Biochemist: The target is a YjbQ family protein from Anaerolineae: MVVTQEFHLSTEGYCDIHNITEAVAAAVQASGLNQGIATVFTPSATSAITTVEYESGMLADFEDFFERVAAQAWEYKHNQRWHDGNGFSHVRAALLGPSLSVPFTNKRLMLGTWQQIVFIDFDNRRRSRKVIIQLIGD

The starting nanobody, numbered sequentially, is: QVQLQESGGGLVQAGGSLRLSCAASGTTDLLIFMGWYRQAPGKERELVAGIFRNGITLYADSVKSRFTISRDNAKNTVYLQMNSLKPEDTAVYYCAATRDTWFDELYWGQGTQVTVSS

Computed backbone of the complex, before any changes:
């Protein structure tokens, strides 16, 4: 059985990290499936999905890390070609990736106690974003 | 104990609009999720729309683009604007809410009837 759902959020850009665990859990519950795999996907080249412990220290460390490895002020070939100033956004998003899979059983995601699913908008402006959740199971 | 009170249901002609409201009481905490489910006679209760405390929204495919969910945190109230109503939208609409990430404890309203005549 395959069930596809989506949800929407407004973001501010510049490493805007949102806890989406509750929305993914709601999709599992609404699917009527008892067990399976949830794929969480962002259909954009400037956003990413991963898991973290969702607390202010981790979020700050994560933003600092991305500034060290793909700084906003670097000269990106993307910016020279497209003149949109968001080369850092594309690089950061590609490093993390646009999706993850989370198994579920008894209608619950098999996440660790301190593990939250996050959506990160790396772009350089406010956006309206979509996240796709595809569930396969029974 | 969280208590939910729906209002705004009724009879409307196809193509018309209704706005449902649901006020939560019995808690000072911001609810994680508030939403609307519906149940037509002989069918299972289904999620129509939901909104999370962080503003994330979701919709059933059958109502996407026609229905809009919104939330007033100061009043602890959720709204469902229903436009372009169809006879297939006829059902009892239930407000639901939870404080629980896993939806183990869903609180339910008593329901409000929406009837769409052709």
């Amino acid at each position: 059985m395959v069930v596809t759902q989506e949800f929407h959020l407004s973001t501010e850009g510049y490493c805007d990290i949102h806890n989406i665990t509750e929305a993914v859990a709601a999709a599992v519950q609404a699917s009527g499936l008892n067990q399976g795999i949830a794929t969480v996907f962002t259909p954009s080249a400037t956003s990413a999905i991963t898991t973290v412990e969702y607390e202010s220290g981790m979020l700050a460390d994560f933003e600092d890390f991305f500034e060290r490895v793909a700084a906003q002020a670097w000269e990106y070939k993307h910016n020279q070609r497209w003149h949109d100033g968001n080369g850092f956004s594309h690089v950061r998003a590609a490093l993390l990736g646009p999706s993850l899979s989370v198994p579920f059983t008894n209608k619950r995601l098999m996440l660790g106690t301190w593990q939250q699913i996050v959506f990160i908008d790396f772009d350089n402006r406010r956006r309206s974003r979509k996240v796709i959740i595809q569930l396969i199971g029974d | 104990q969280v208590q939910l009170q729906e209002s705004g249901g009724g009879l409307v002609q196809a193509g018309g609009s209704l706005r449902l409201s649901c006020a939560a009481s019995g808690t000072t905490d911001l609810l994680i999720f508030m939403g609307w489910y519906r149940q037509a006679p002989g069918k299972e209760r289904e999620l129509v729309a939901g909104i999370f405390r962080n503003g994330i929204t979701l919709y059933a495919d059958s109502v996407k683009s026609r229905f809009t969910i919104s939330r007033d945190n100061a009043k602890n109230t959720v709204y469902l604007q229903m436009n372009s109503l169809k006879p297939e939208d006829t059902a009892v609409y239930y407000c639901a809410a939870t404080r629980d990430t896993w939806f183990d404890e869903l609180y339910w309203g008593q329901g409000t009837q929406v009837t769409v005549s052709s």

Structural biologist: Every structure and binding change here is a computed prediction, not a measurement.

Biochemist: Take leucine in place of the binder's Ile32 and Ile56, valine in place of Thr57 and asparagine in place of Asp104. Tighter or looser?

Structural biologist: Predicted looser, with no reliable pose. Originally, Ile56 in CDR2 packs against target Phe7, Leu9 and Ile20, and Asp104 in CDR3 forms a salt bridge with target Arg108, which neutral asparagine cannot do.

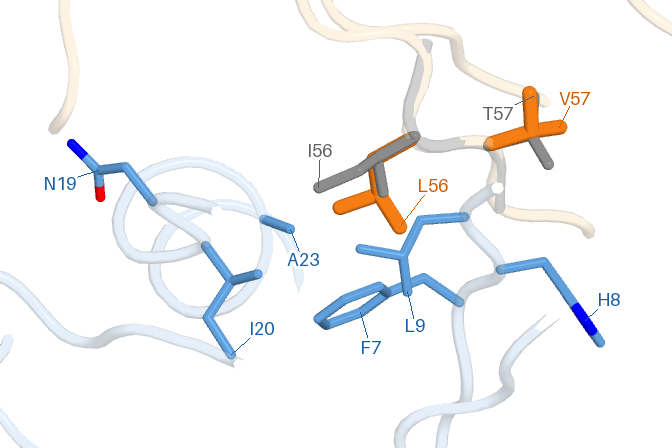
Leucine at 56 and valine at 57 on the earlier pose near target Phe7 and His8, with old side chains gray, new orange and target blue. These views use one predicted model apiece and draw its polar contacts as dashes; the text follows the consensus of the predictions, so the two can differ.

Biochemist: Does valine in place of Thr101, with asparagine in place of Phe103, leave binding unchanged?

Structural biologist: No, predicted binding falls. Thr101 lies against Glu22 on the target's helix, and Phe103 against its Ala26 and Gln29. The variant's placement is too uncertain to explain why.

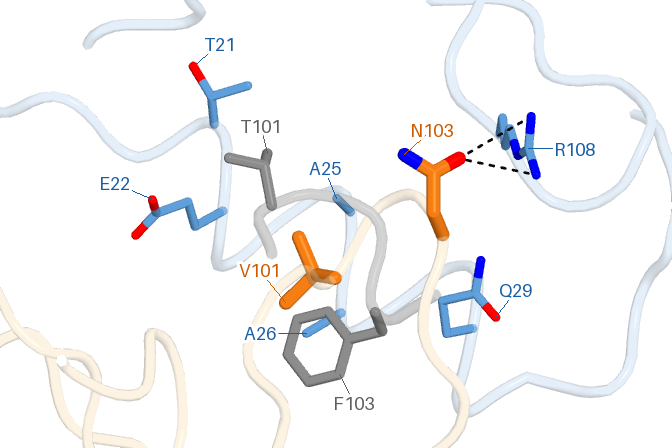
Valine at 101 and asparagine at 103 near target Glu22, Ala26 and Arg108.

Biochemist: Suppose we put lysine in place of Ile32 and valine in place of Thr101. An upgrade?

Structural biologist: No, a predicted downgrade. Both original residues touch target Glu22. Lysine could complement its charge, but no dependable pose emerges.

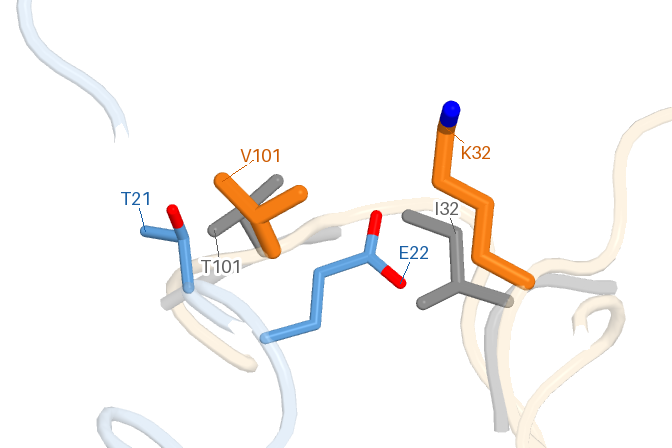
Lysine at 32 and valine at 101 near target Thr21 and Glu22.

Biochemist: Rate phenylalanine in place of Ile32, tyrosine in place of Gly55, proline in place of Ile56 and glutamine in place of Thr101.

Structural biologist: Most likely harmful, and the docking is unresolved. Proline might distort CDR2 beside Thr57, whose backbone hydrogen-bonds to His8 on a target strand.

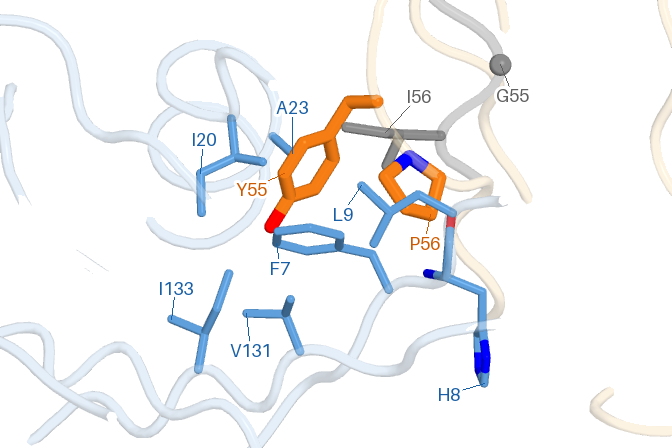
Tyrosine at 55 and proline at 56 on the earlier pose near target Phe7 and His8.

Biochemist: What about tyrosine in place of Phe52 and Arg53, serine in place of Asn54 and alanine in place of Thr101?

Structural biologist: Predicted looser, without a trustworthy pose. Phe52 covers target Glu22, Ala23 and Ala26, Arg53 pairs with that glutamate, and Asn54 hydrogen-bonds to target Asn19's backbone. Disturbing any could matter.

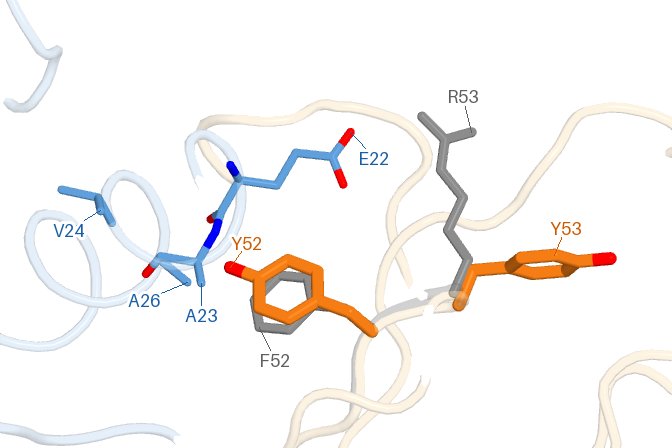
Tyrosines at 52 and 53 on the earlier pose near target Glu22 and Ala26.

Biochemist: Does binding change with leucine in place of Phe33, methionine in place of Leu58, valine in place of Thr101 and asparagine in place of Phe103?

Structural biologist: Yes, predicted binding rises greatly, and this becomes the working design. Met58 packs against target Phe7, which leucine only grazed. Val101 adds target Ala26 to its contacts, and Asn103 hydrogen-bonds to target Arg108 as Asp104's salt bridge disappears. Those two mutations lost ground on their own, so Met58, Leu33 or both apparently make the difference, though position 33 has no stable target contact.

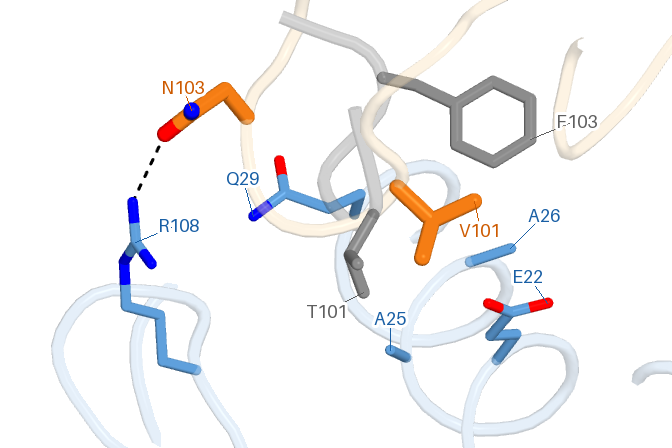
Valine at 101 and asparagine at 103 near target Ala26 and Arg108, with the old binder overlaid.

Biochemist: Would isoleucine in place of Phe52 and serine in place of Ile56 improve on that?

Structural biologist: No, a large predicted downgrade, with no credible pose. Both originals contact target Phe7 and Ala23, so smaller side chains may leave that hydrophobic patch underfilled.

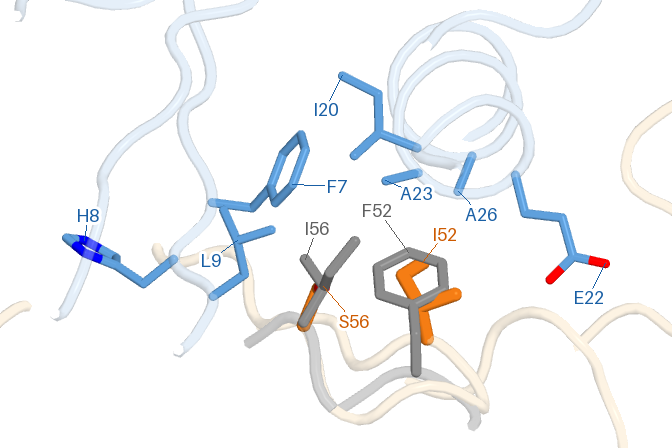
Isoleucine at 52 and serine at 56 near target Phe7 and Ala23.

Biochemist: Rate histidine in place of Ile32 with asparagine in place of Phe52.

Structural biologist: Most likely very harmful. The placement is uncertain, but polar asparagine seems a poor substitute for a ring covering the target's alanines.

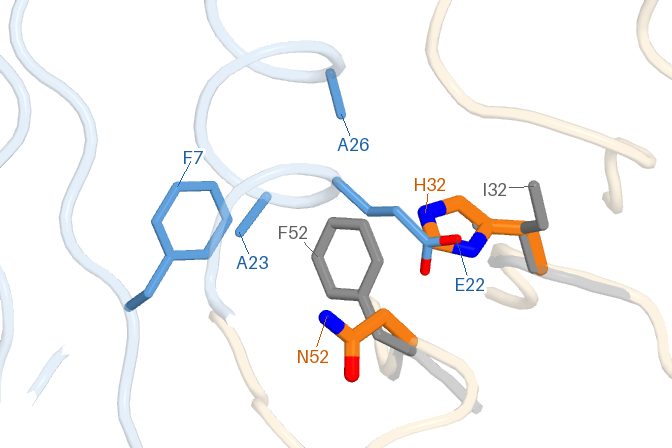
Histidine at 32 and asparagine at 52 on the earlier pose near target Glu22 and Ala23.

Biochemist: Is leucine in place of Asn54, with threonine in place of Val101, tighter or looser?

Structural biologist: Predicted far looser, with no settled pose. Leucine's side chain cannot hydrogen-bond to target Asn19, and threonine returns a hydroxyl to where valine meets target Ala26. Either could be responsible.

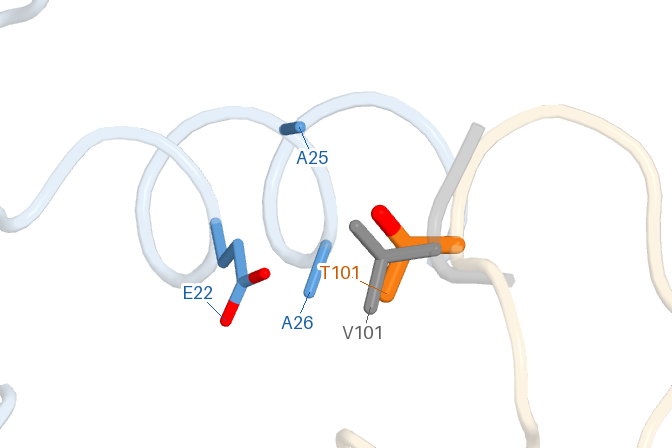
Threonine at 101 on the earlier pose near target Glu22 and Ala26.

Biochemist: Is binding unchanged with threonine in place of Ile56, histidine in place of Thr57, leucine in place of Met58 and isoleucine in place of Val101?

Structural biologist: No, predicted binding drops sharply. The docking is unreliable, but both Ile56 and Met58 normally rest on target Phe7, and their replacements may cover it less well.

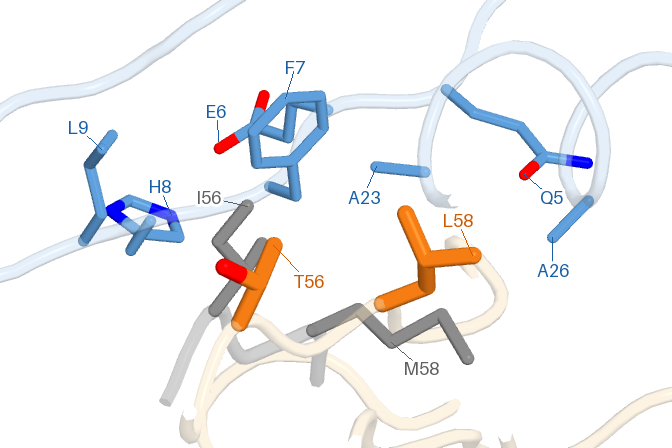
Threonine at 56 and leucine at 58 near target Phe7.

Biochemist: Suppose we use leucine in place of Ile32, histidine in place of Asn103 and serine in place of Asp104. An upgrade?

Structural biologist: No, a steep predicted downgrade, without a convincing pose. Asp104 only brushes target Gln29, so disrupting Ile32's packing or Asn103's bond to target Arg108 seems the likelier cause.

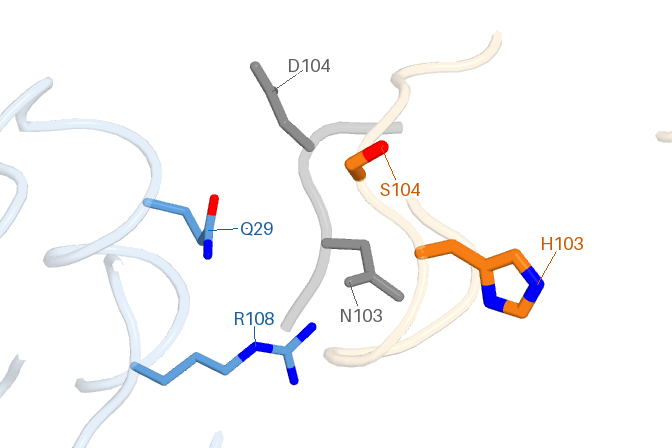
Histidine at 103 and serine at 104 on the earlier pose near target Gln29 and Arg108.

Biochemist: Rate valine in place of Arg99, serine in place of Glu105 and tyrosine in place of Leu106.

Structural biologist: Most likely beneficial, and all three join the working design. None of these CDR3 positions consistently touches the target, before or after, and Trp102 loses a backbone hydrogen bond to target Arg108. The contacts don't explain the gain.

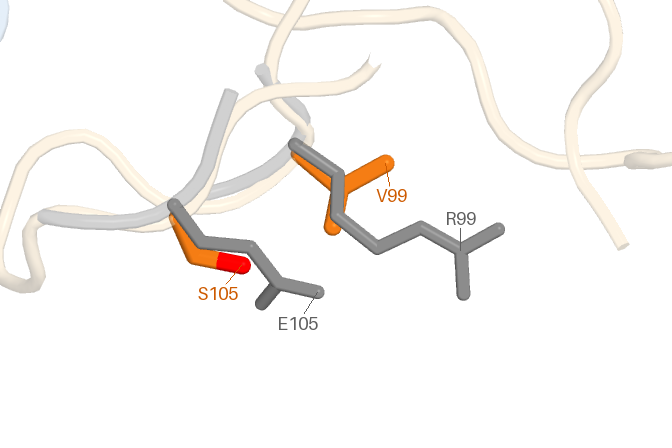
Valine at 99 and serine at 105, with no target residue close enough to draw.

Biochemist: Tighter or looser with serine in place of Arg53 and Asn103, glutamate in place of Gly55 and methionine in place of Ile56?

Structural biologist: Predicted much looser. Met56 keeps isoleucine's contacts and adds target Val131, but the serines lose the salt bridge to target Glu22 and the hydrogen bond to target Arg108. Extra packing apparently cannot compensate.

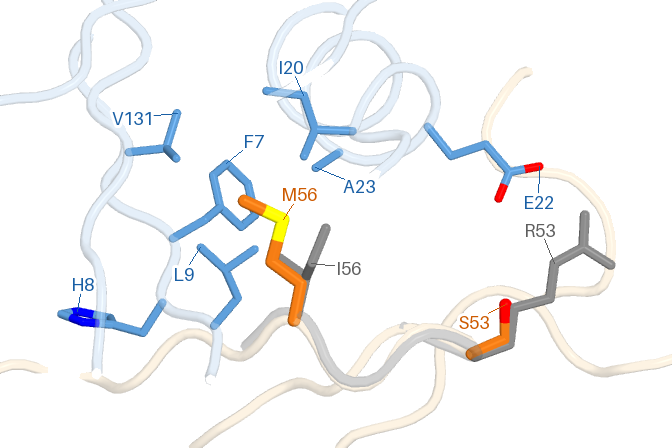
Serine at 53 and methionine at 56 near target Glu22, Phe7 and Val131.

Biochemist: Does tyrosine in place of Gly55, with asparagine in place of Val101, leave binding unchanged?

Structural biologist: No, predicted binding falls steeply. Position 55 still only skims target His8, while Asn101 loses valine's packing on the helix. Trp102 leaves target Thr21 and Asn103 releases target Arg108, suggesting that valine helps seat the loop.

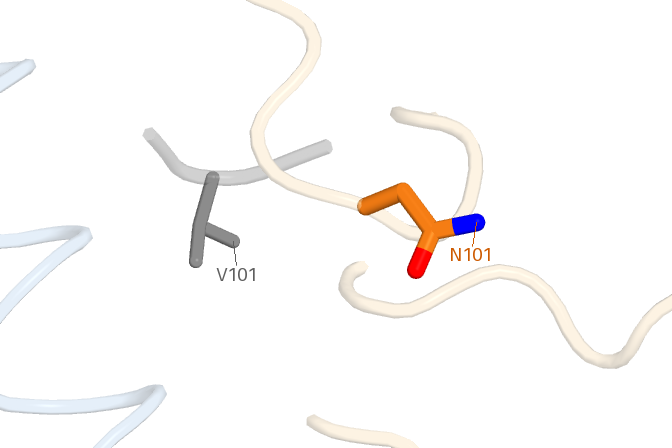
Asparagine at 101 with the old binder overlaid and no target residue close enough to draw.

Biochemist: Would serine in place of Leu30 and lysine in place of Ile32 be an upgrade?

Structural biologist: Yes, a predicted upgrade, and both are kept. In CDR1, position 30 makes no lasting contact, while Lys32 retains the packing on target Glu22 and adds a salt bridge. Arg53's bridge and Asn54's hydrogen bond disappear, but framework Leu47 gains target Gln5 and Ala30. Lysine appeared in a losing variant earlier, so any benefit probably depends on its surroundings.

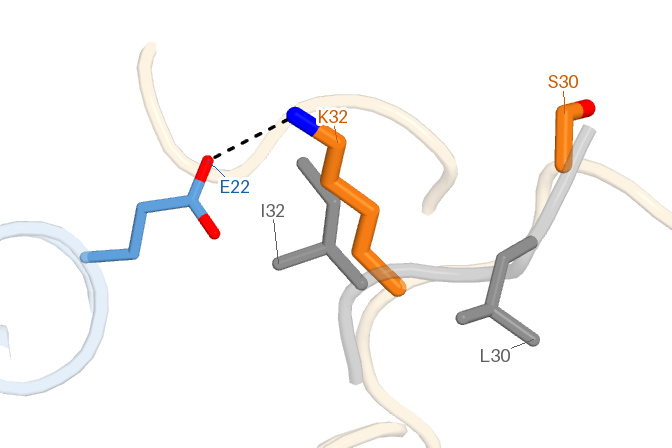
Lysine at 32 and serine at 30, with target Glu22.

Biochemist: Which design comes out best?

Structural biologist: That one, predicted to bind far better than the start, with moderate confidence in its interface: QVQLQESGGGLVQAGGSLRLSCAASGTTDSLKLMGWYRQAPGKERELVAGIFRNGITMYADSVKSRFTISRDNAKNTVYLQMNSLKPEDTAVYYCAATVDVWNDSYYWGQGTQVTVSS

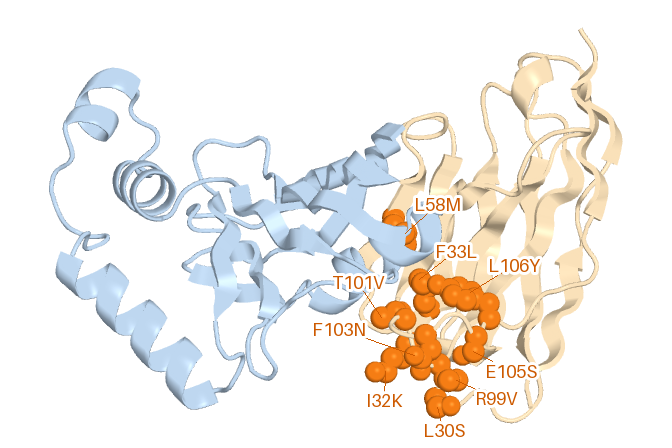
The final complex, target pale blue and binder pale orange, with changed side chains as orange spheres.

Biochemist: What does this target want?

Structural biologist: The predictions favor hydrophobic binder residues Phe52, Ile56, Met58 and Val101 over target Phe7 and the helix alanines, with Trp102 against target Thr21, Ala25 and Leu109. They favor a positive partner for target Glu22, here Lys32, and a hydrogen-bonding one for target Arg108, here Asn103. Along the target's strand, the backbones of binder Thr57, Tyr59 and Asp61 pair with His8, Glu6 and Thr4, while binder Lys64 bridges to Glu6.

They disfavor smaller or polar replacements at 52 and 56, polar ones at 101, and stripping those two target charges of their partners. Since mutations always came in groups, each preference remains an inference.